# Mutating a minibinder against a PIN domain-containing protein

Our target is a PIN domain-containing protein from the Terrabacteria group.

Target sequence: MRNKLRYVVDTNVIISALLFETSKPAKVFKYALKNGEILLSVELLEELNNVLRREKFNRYVTSEEREEFLETLVDRAILVEITEEVKVCRDPKDDRILELAISGRADYIISGDRDLLVLNPFRGVKVVTAEEFLQTVQTEQLNE

Starting binder: SAVEYLRALFKLMIELGLSQETTKELVKEFLRAVMAIEEAGDGDEAFRRAKERQRARVKAVLAQ

In silico complex, binder last:
Amino acid sequence: MRNKLRYVVDTNVIISALLFETSKPAKVFKYALKNGEILLSVELLEELNNVLRREKFNRYVTSEEREEFLETLVDRAILVEITEEVKVCRDPKDDRILELAISGRADYIISGDRDLLVLNPFRGVKVVTAEEFLQTVQTEQLNE
Amino acid sequence: SAVEYLRALFKLMIELGLSQETTKELVKEFLRAVMAIEEAGDGDEAFRRAKERQRARVKAVLAQ
């Protein structure tokens, strides 16, 4: 196993990390940026922009803050070309997460979405919640 | 749609051998253009102009 793991972080987890600095999503996001590689597709980037424009989020995140966040994410992530098509989920947005994970050879998908979590493991990719991932990190740190 | 265009453009930039760093800068440029269109409330014509500008940017990068 390589020392740098590759992560796909679901749209809602990324947004939670942005909005709630001390949350478990934020802790996972910071951990992955520091110790691994976060994968990003243009599809995921567009979805993030669209979600953050919605009324329930744009009252808490200005257009300027959204732009800065998305540009920082682009700078820090690994941009991945989607080379594999996946059609297994009811919601096409979830298929886009799986496609990114497979195309980028992810080790983890971090998601709270039940439709993704029930697929764990998906073609060798572990699909876990932020909480489940953090418990794994805590256990590994104690054992080394 | 915007995402379909960006996907095709990103694929092209990768096939042409642009570095991650250069590709990221071009993606950020297009994202800023899309966001400016959103703020102005502009429609299809503004988006068409943004695509034309981005194509010109890619050409300029390749010509250096």

All structures and binding effects here are computed predictions, and experiments might tell a different story.

## Ala2→Asp and Glu25→Gln

We begin with Ala2→Asp and Glu25→Gln in the binder, and predicted affinity falls. Ala2 has no steady contact with the target, while Glu25 sits near the target's Asp75. Removing that like charge sounds helpful, but this candidate cannot be placed reliably, so contacts offer no explanation. The starting design remains our parent, the best so far.

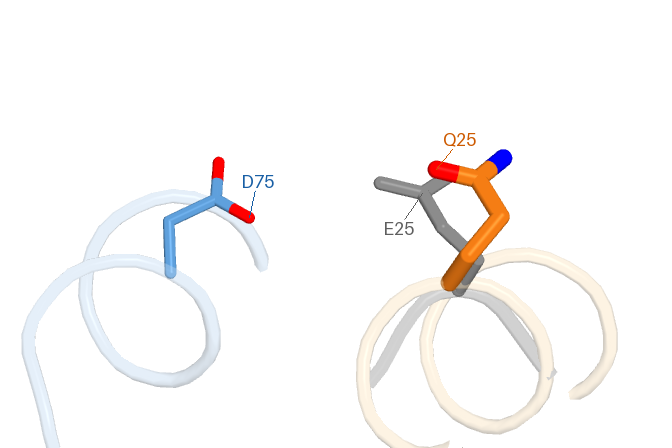
Glu25→Gln near target Asp75, with the old side chain gray, the new one orange and target residues blue. Only one of the repeated predictions is pictured each time, with dashes for its possible hydrogen bonds; the text goes by what most predictions agree on, which may be fewer bonds.

## Glu25→Asp and Glu38→Asp

Shortening two acids, Glu25→Asp and Glu38→Asp, is predicted to destabilize the complex. On the binder's second helix, Glu38 hydrogen-bonds to target Asn49 and forms salt bridges with target Arg53 and Arg66. Aspartate may be too short to reach them, though the new pose is uncertain and either mutation could be responsible.

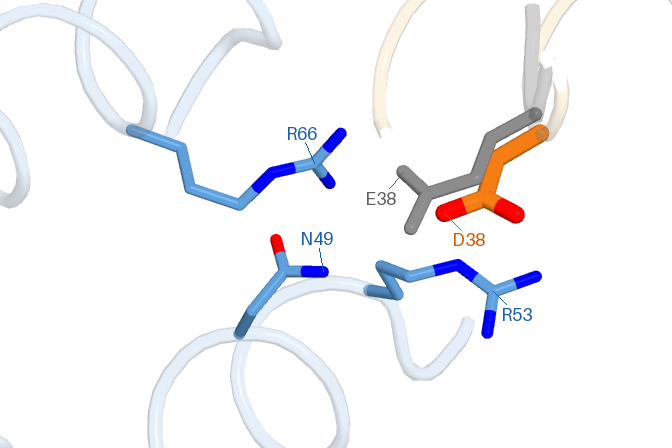
Glu38→Asp beside target Asn49, Arg53 and Arg66.

## Val3→Gly and Glu38→Gln

With Val3→Gly and Glu38→Gln, predicted affinity rises. Val3 rests against target Glu43 and Glu46; glycine instead offers Glu46 a backbone hydrogen bond. Gln38 gives up the salt bridges but hydrogen-bonds to both target Asn49 and Arg53, as an amide can both donate and accept.

Nearby, binder Glu39 trades its hydrogen bond to target Ser63 for a salt bridge with Arg66, and binder Leu31 gains contact with target Leu45. We cannot divide the credit, and both mutations enter the new parent.

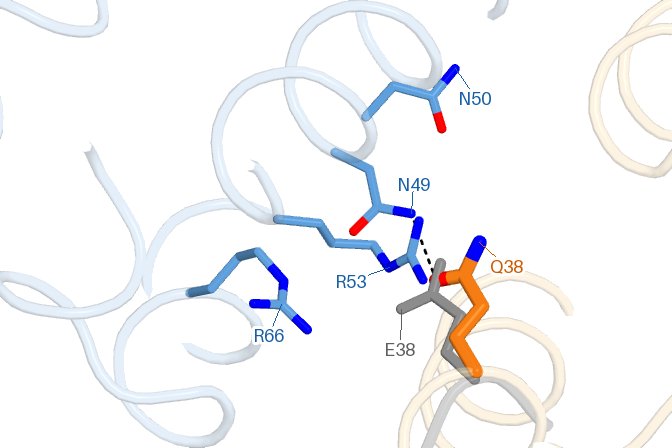
Glu38→Gln among target Asn49, Asn50, Arg53 and Arg66.

## Phe10→Tyr

Phe10→Tyr leaves predicted affinity about the same. Either ring, projecting from the first helix, lies against target Val42, Leu79, Val80 and Glu81. Tyrosine adds a hydrogen bond to the Glu81 backbone, perhaps only repaying the cost of taking its hydroxyl out of water. We keep phenylalanine.

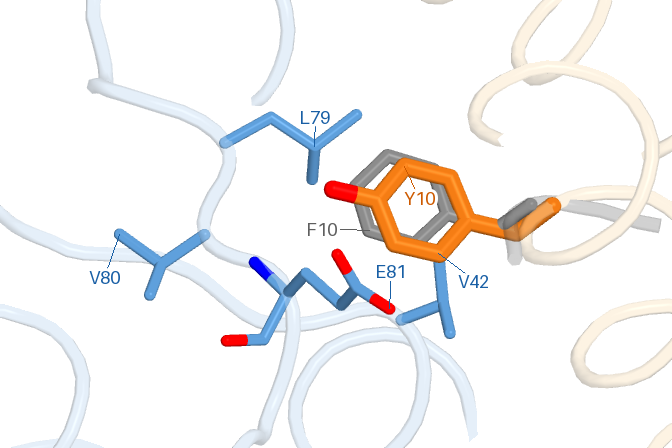
Phe10→Tyr with target Val42, Leu79, Val80 and Glu81.

## Gln38→Met

Next comes Gln38→Met, and predicted affinity falls sharply. Methionine is similar in length to glutamine but cannot reproduce its hydrogen bonds to target Asn49 and Arg53. No dependable pose emerges, yet this lone mutation suggests that the polar tip matters.

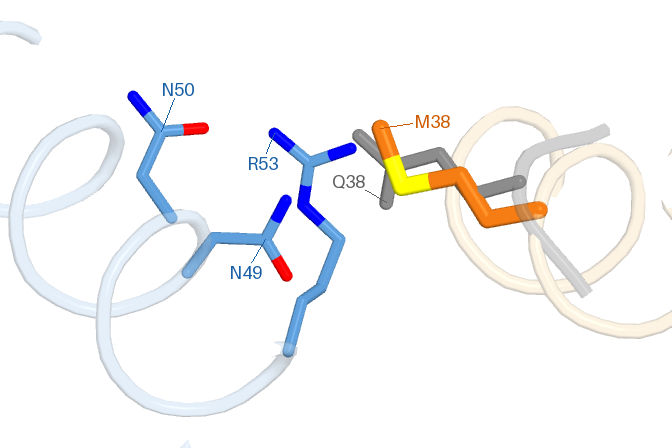
Gln38→Met near target Asn49, Asn50 and Arg53.

## Gln20→Tyr

Gln20→Tyr is predicted to destabilize the complex. Both residues touch target Leu79 and hydrogen-bond to its backbone, and the binder even gains packing nearby. Farther along the helix, however, binder Met35 loses target Arg66, and binder Gln38 loses its hydrogen bond to target Arg53. The bulky ring may shift the helix at their expense.

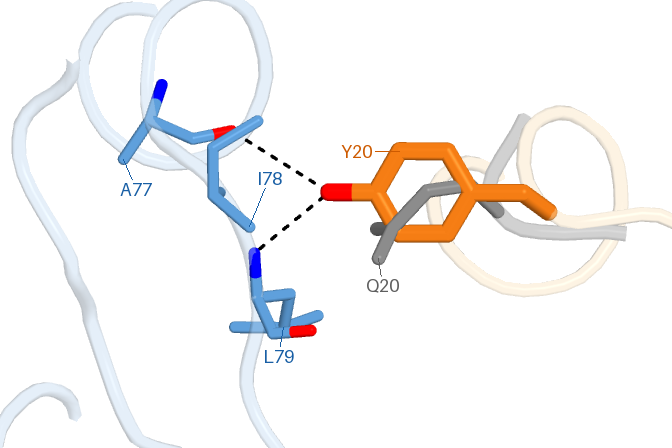
Gln20→Tyr alongside target Ala77, Ile78 and Leu79.

## Leu6→Met and Gln38→Asp

When we combine Leu6→Met with Gln38→Asp, predicted affinity falls steeply. In the parent, Leu6 leans on target Val42; the candidate's contacts are too uncertain to read. Aspartate may again fall short of target Asn49 and Arg53, although the methionine could contribute.

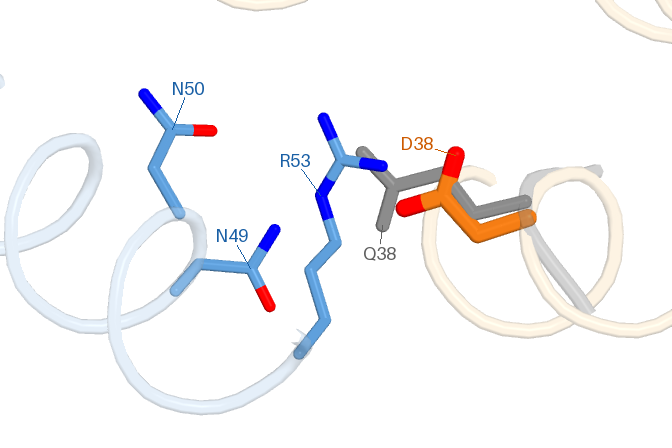
Gln38→Asp with target Asn49, Asn50 and Arg53.

## Lys11→Ala and Gln38→Ser

Lys11→Ala with Gln38→Ser is predicted to destabilize the complex greatly, and the binder's placement becomes unclear. The parent's Lys11 only grazes target Glu81, so suspicion falls on serine, which is polar but probably too short to replace glutamine's hydrogen bonds.

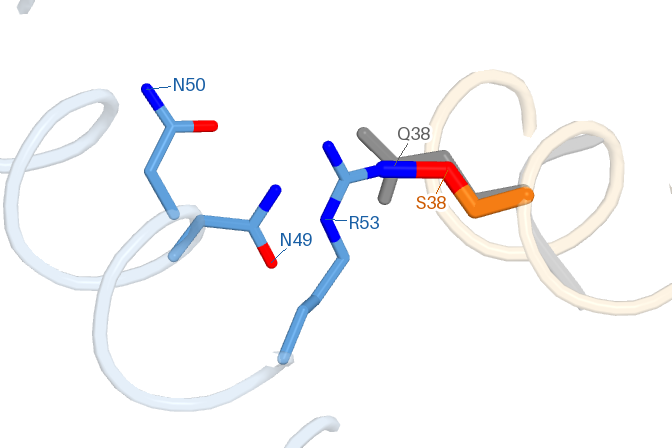
Gln38→Ser beside target Asn49, Asn50 and Arg53.

## Arg32→His

After Arg32→His, predicted affinity is essentially unchanged. Histidine loses arginine's salt bridge to target Glu71 but keeps contact with target Glu67 and hydrogen-bonds to it. Binder Arg7 also gains a salt bridge with target Glu46. These changes may cancel, and the parent stays.

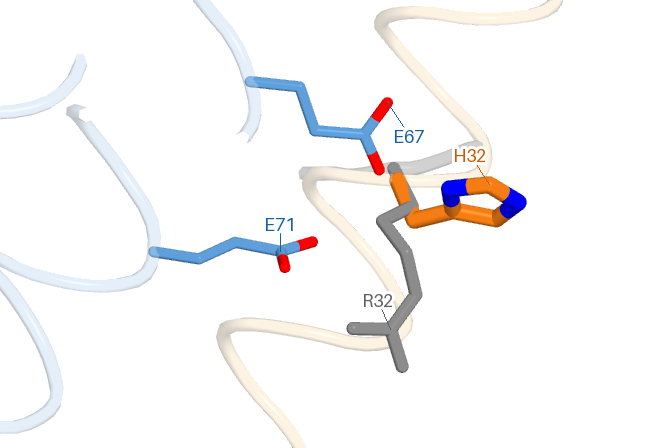
Arg32→His near target Glu67 and Glu71.

## Arg7→Met and Leu31→Phe

Arg7→Met and Leu31→Phe together make little difference to predicted affinity. Methionine preserves the packing against target Val42 and Glu43, without the salt bridge to Glu43. Phenylalanine keeps target Leu45 but exchanges Leu70 for Glu46 and Asn49. Both positions seem to allow some variation; neither mutation is retained.

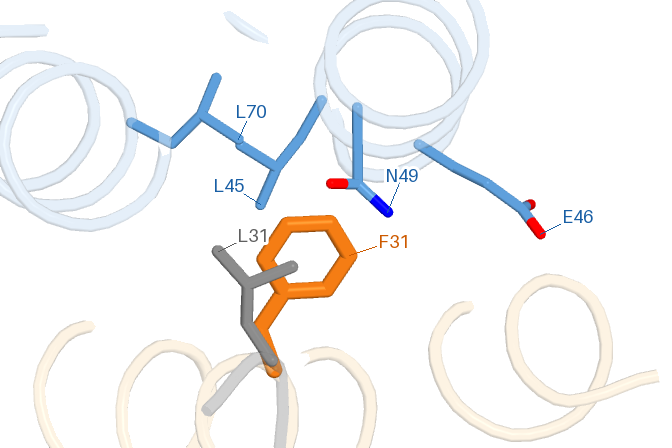
Leu31→Phe among target Leu45, Glu46, Asn49 and Leu70.

## Glu25→Tyr and Arg32→Tyr

With two tyrosines, Glu25→Tyr and Arg32→Tyr, predicted affinity falls a long way. Arginine's salt bridge to target Glu71 is no longer possible, but histidine gives that up harmlessly. The added bulk may be the problem, though we have no trustworthy pose to check.

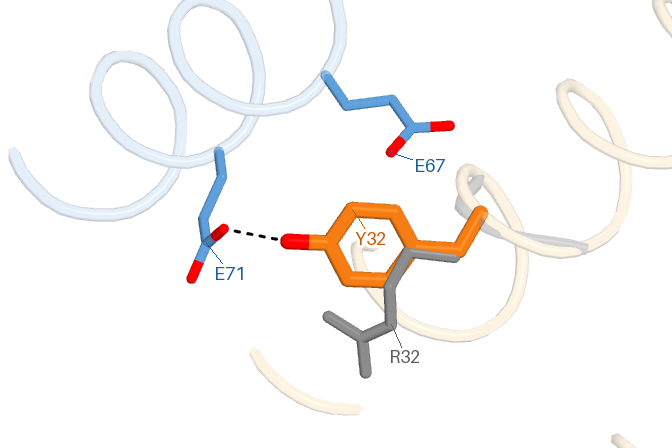
Arg32→Tyr beside target Glu67 and Glu71.

## Glu39→Phe

On its own, Glu39→Phe is predicted to strongly destabilize the complex. The ring still touches target Ser63 but cannot form glutamate's salt bridge with Arg66. Binder Leu31 also loses target Leu45, and binder Gln38 its hydrogen bond to target Asn49. The charge pair may help seat this whole stretch of helix.

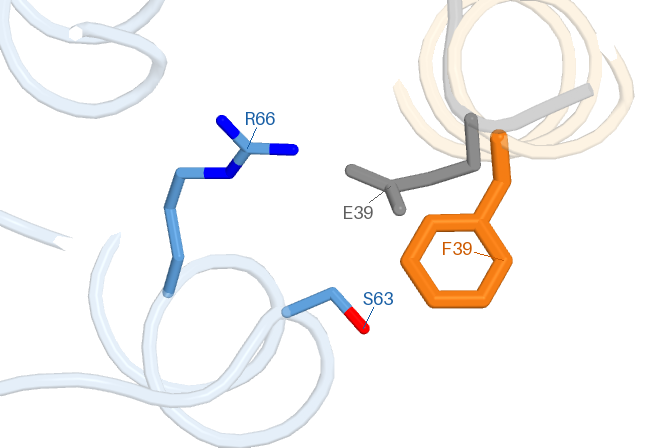
Glu39→Phe with target Ser63 and Arg66.

## Phe47→Leu

Now take Phe47→Leu, in the binder's third helix: predicted affinity rises. Neither side chain steadily touches the target. Binder Arg7 switches its salt bridge from target Glu43 to Glu46, while binder Gly3 loses its bond to Glu46. That hardly explains the gain, which might come from packing within the binder. This candidate becomes the parent.

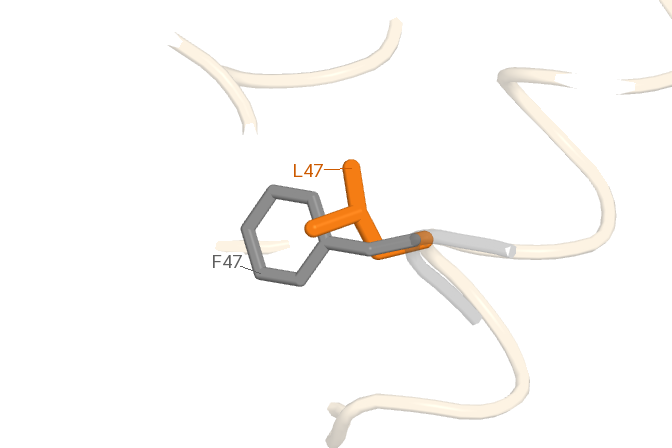
Phe47→Leu, with no target residue close enough to draw.

## Leu62→Ala

Leu62→Ala is predicted to stabilize the complex. This third-helix position also lacks steady target contact before and after, so the effect is presumably indirect. Binder Gly3 regains its hydrogen bond to target Glu46 as binder Arg7 lets go of it, and binder Ile14 meets target Glu81. We carry the mutation forward.

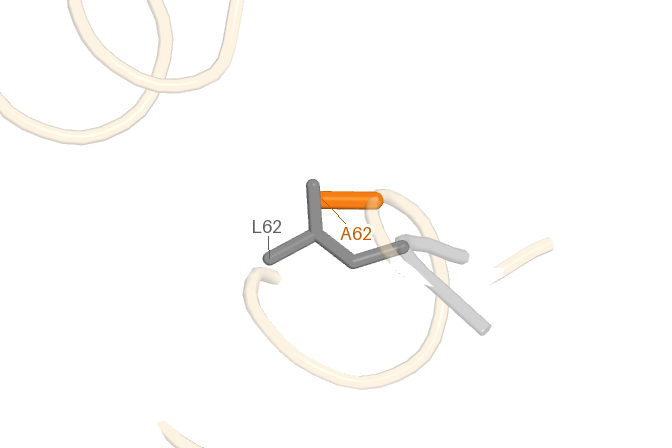
Leu62→Ala, with no target residue within drawing distance.

## Arg7→Glu and Asp42→Gly

For Arg7→Glu together with Asp42→Gly, predicted affinity rises. In the parent, Arg7 is once more paired with target Glu43. Glutamate puts a like charge beside that residue but forms a salt bridge with target Arg96, which may outweigh the repulsion. Binder Gly3 loses its backbone bond again.

Binder position 42 lies in a loop with no steady target contact, where glycine might ease the turn. Either mutation could help, and both join the parent.

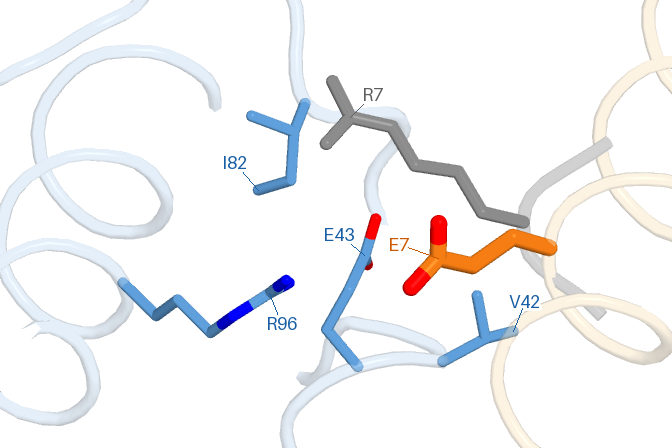
Arg7→Glu among target Val42, Glu43, Ile82 and Arg96.

## Leu31→Trp and Gln38→Tyr

Leu31→Trp plus Gln38→Tyr is predicted to destabilize the complex severely. Tryptophan leaves the target's nonpolar Leu45 and Leu70 for polar Glu46 and Asn49. Tyrosine still lies against target Arg53 but makes neither of glutamine's hydrogen bonds. Binder Arg32 and Glu39 lose packing too, suggesting that the large rings disturb the helix's fit.

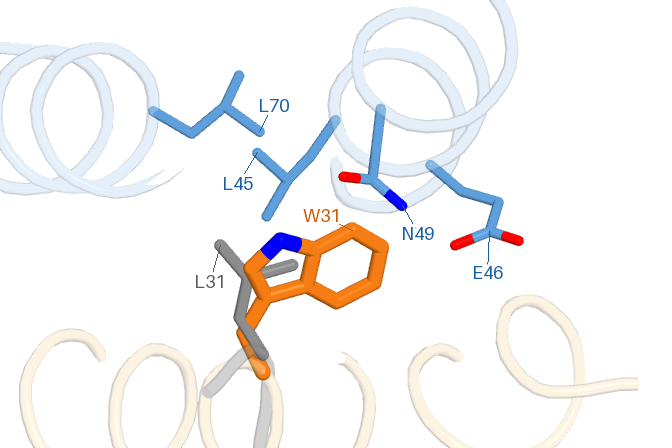
Leu31→Trp with target Leu45, Glu46, Asn49 and Leu70.

## Ala2→Trp and Ala40→Glu

With Ala2→Trp and Ala40→Glu, predicted affinity holds roughly level. Where Ala2 only brushes target Glu46, tryptophan settles against Glu46 and Asn49, and binder Ser1 and Gly3 gain hydrogen bonds to Glu46. Position 40 stays off the interface. Losses such as binder Gln20's packing against target Leu79 may offset the gains. We keep the parent.

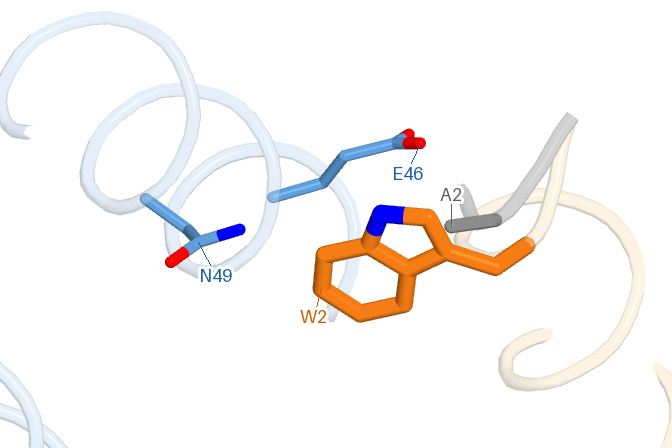
Ala2→Trp near target Glu46 and Asn49.

## Thr23→Ile and Lys24→Ile

Introduce Thr23→Ile and Lys24→Ile, and predicted affinity falls sharply. The parent's Thr23 scarcely reaches target Leu79, but its Lys24 hydrogen-bonds to the backbone of target Val74, Asp75 and Ala77. Lysine's amino group suits the carbonyls exposed where a helix ends, and isoleucine has no equivalent. The binder adopts a different pose, with both isoleucines against target Val42, plausibly because that anchor is gone.

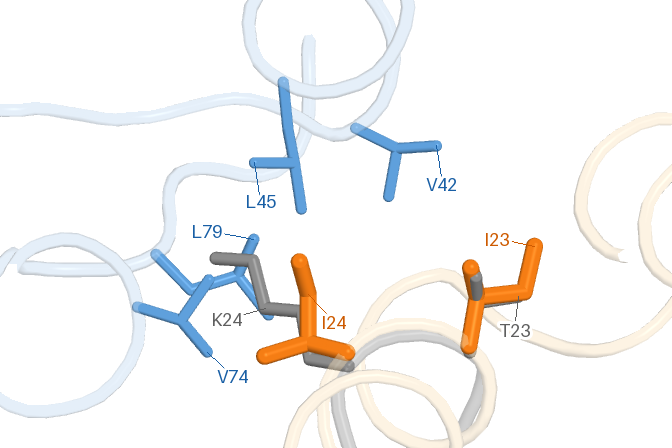
Lys24→Ile and Thr23→Ile, with the old binder laid onto the new pose, near target Val42, Leu45, Val74 and Leu79.

## Glu7→Leu and Phe10→Tyr

Glu7→Leu and Phe10→Tyr leave the complex's predicted stability much as it is. Leucine gives up the salt bridge to target Arg96 and merely skims Val42 and Glu43. Tyrosine again bonds to the backbone of target Glu81, but loses Val80. The effects may balance or both be small, and the parent stands.

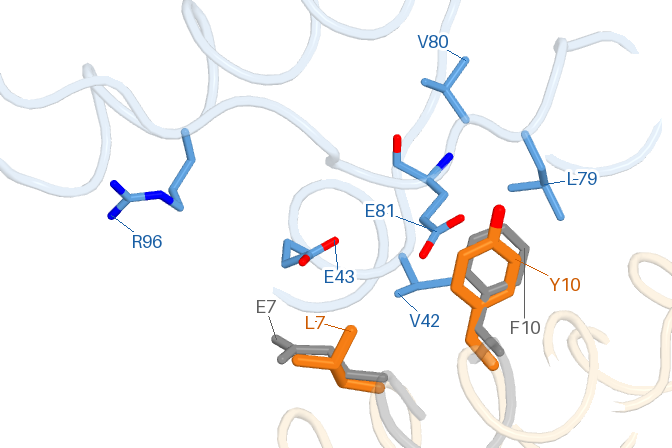
Phe10→Tyr and Glu7→Leu with target Val42, Glu43, Leu79, Val80, Glu81 and Arg96.

## What this target wants from a binder

The best design carries Val3→Gly, Arg7→Glu, Glu38→Gln, Asp42→Gly, Phe47→Leu and Leu62→Ala, and its predicted affinity is far above that of the start.

Final binder: SAGEYLEALFKLMIELGLSQETTKELVKEFLRAVMAIQEAGGGDEALRRAKERQRARVKAVAAQ

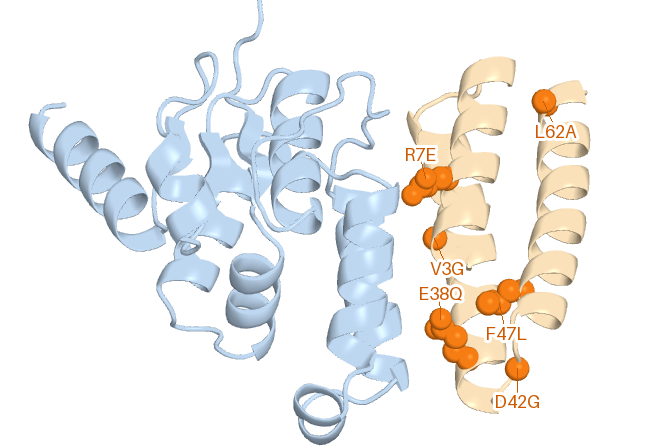
The final complex, with the target pale blue, the binder pale orange and side chains that differ from the start as orange spheres.

The predictions favor precise polar contacts along the binder's second helix: glutamine at 38 for target Asn49 and Arg53, glutamate at 39 for target Arg66, and lysine at 24 and glutamine at 20 for the target's backbone. Binder Lys28 and Arg32 pair with target Asp75 and Glu71, though the former is untested and the latter can be histidine.

For nonpolar packing, the favored design keeps an aromatic ring at 10 against target Val42 and the loop around Leu79, leucine at 6 against Val42, and leucine at 31 against Leu45 and Leu70, with binder Met35 also on Leu70. Binder position 7 is permissive, and smaller side chains at 47 and 62 are favored away from the interface.

The predictions argue against methionine at 38, and against tyrosine at 20 or phenylalanine at 39. With less certainty, because the mutations come in pairs, they also discourage short or aromatic residues at 38, tryptophan at 31, isoleucines at 23 and 24, and tyrosines at 25 and 32.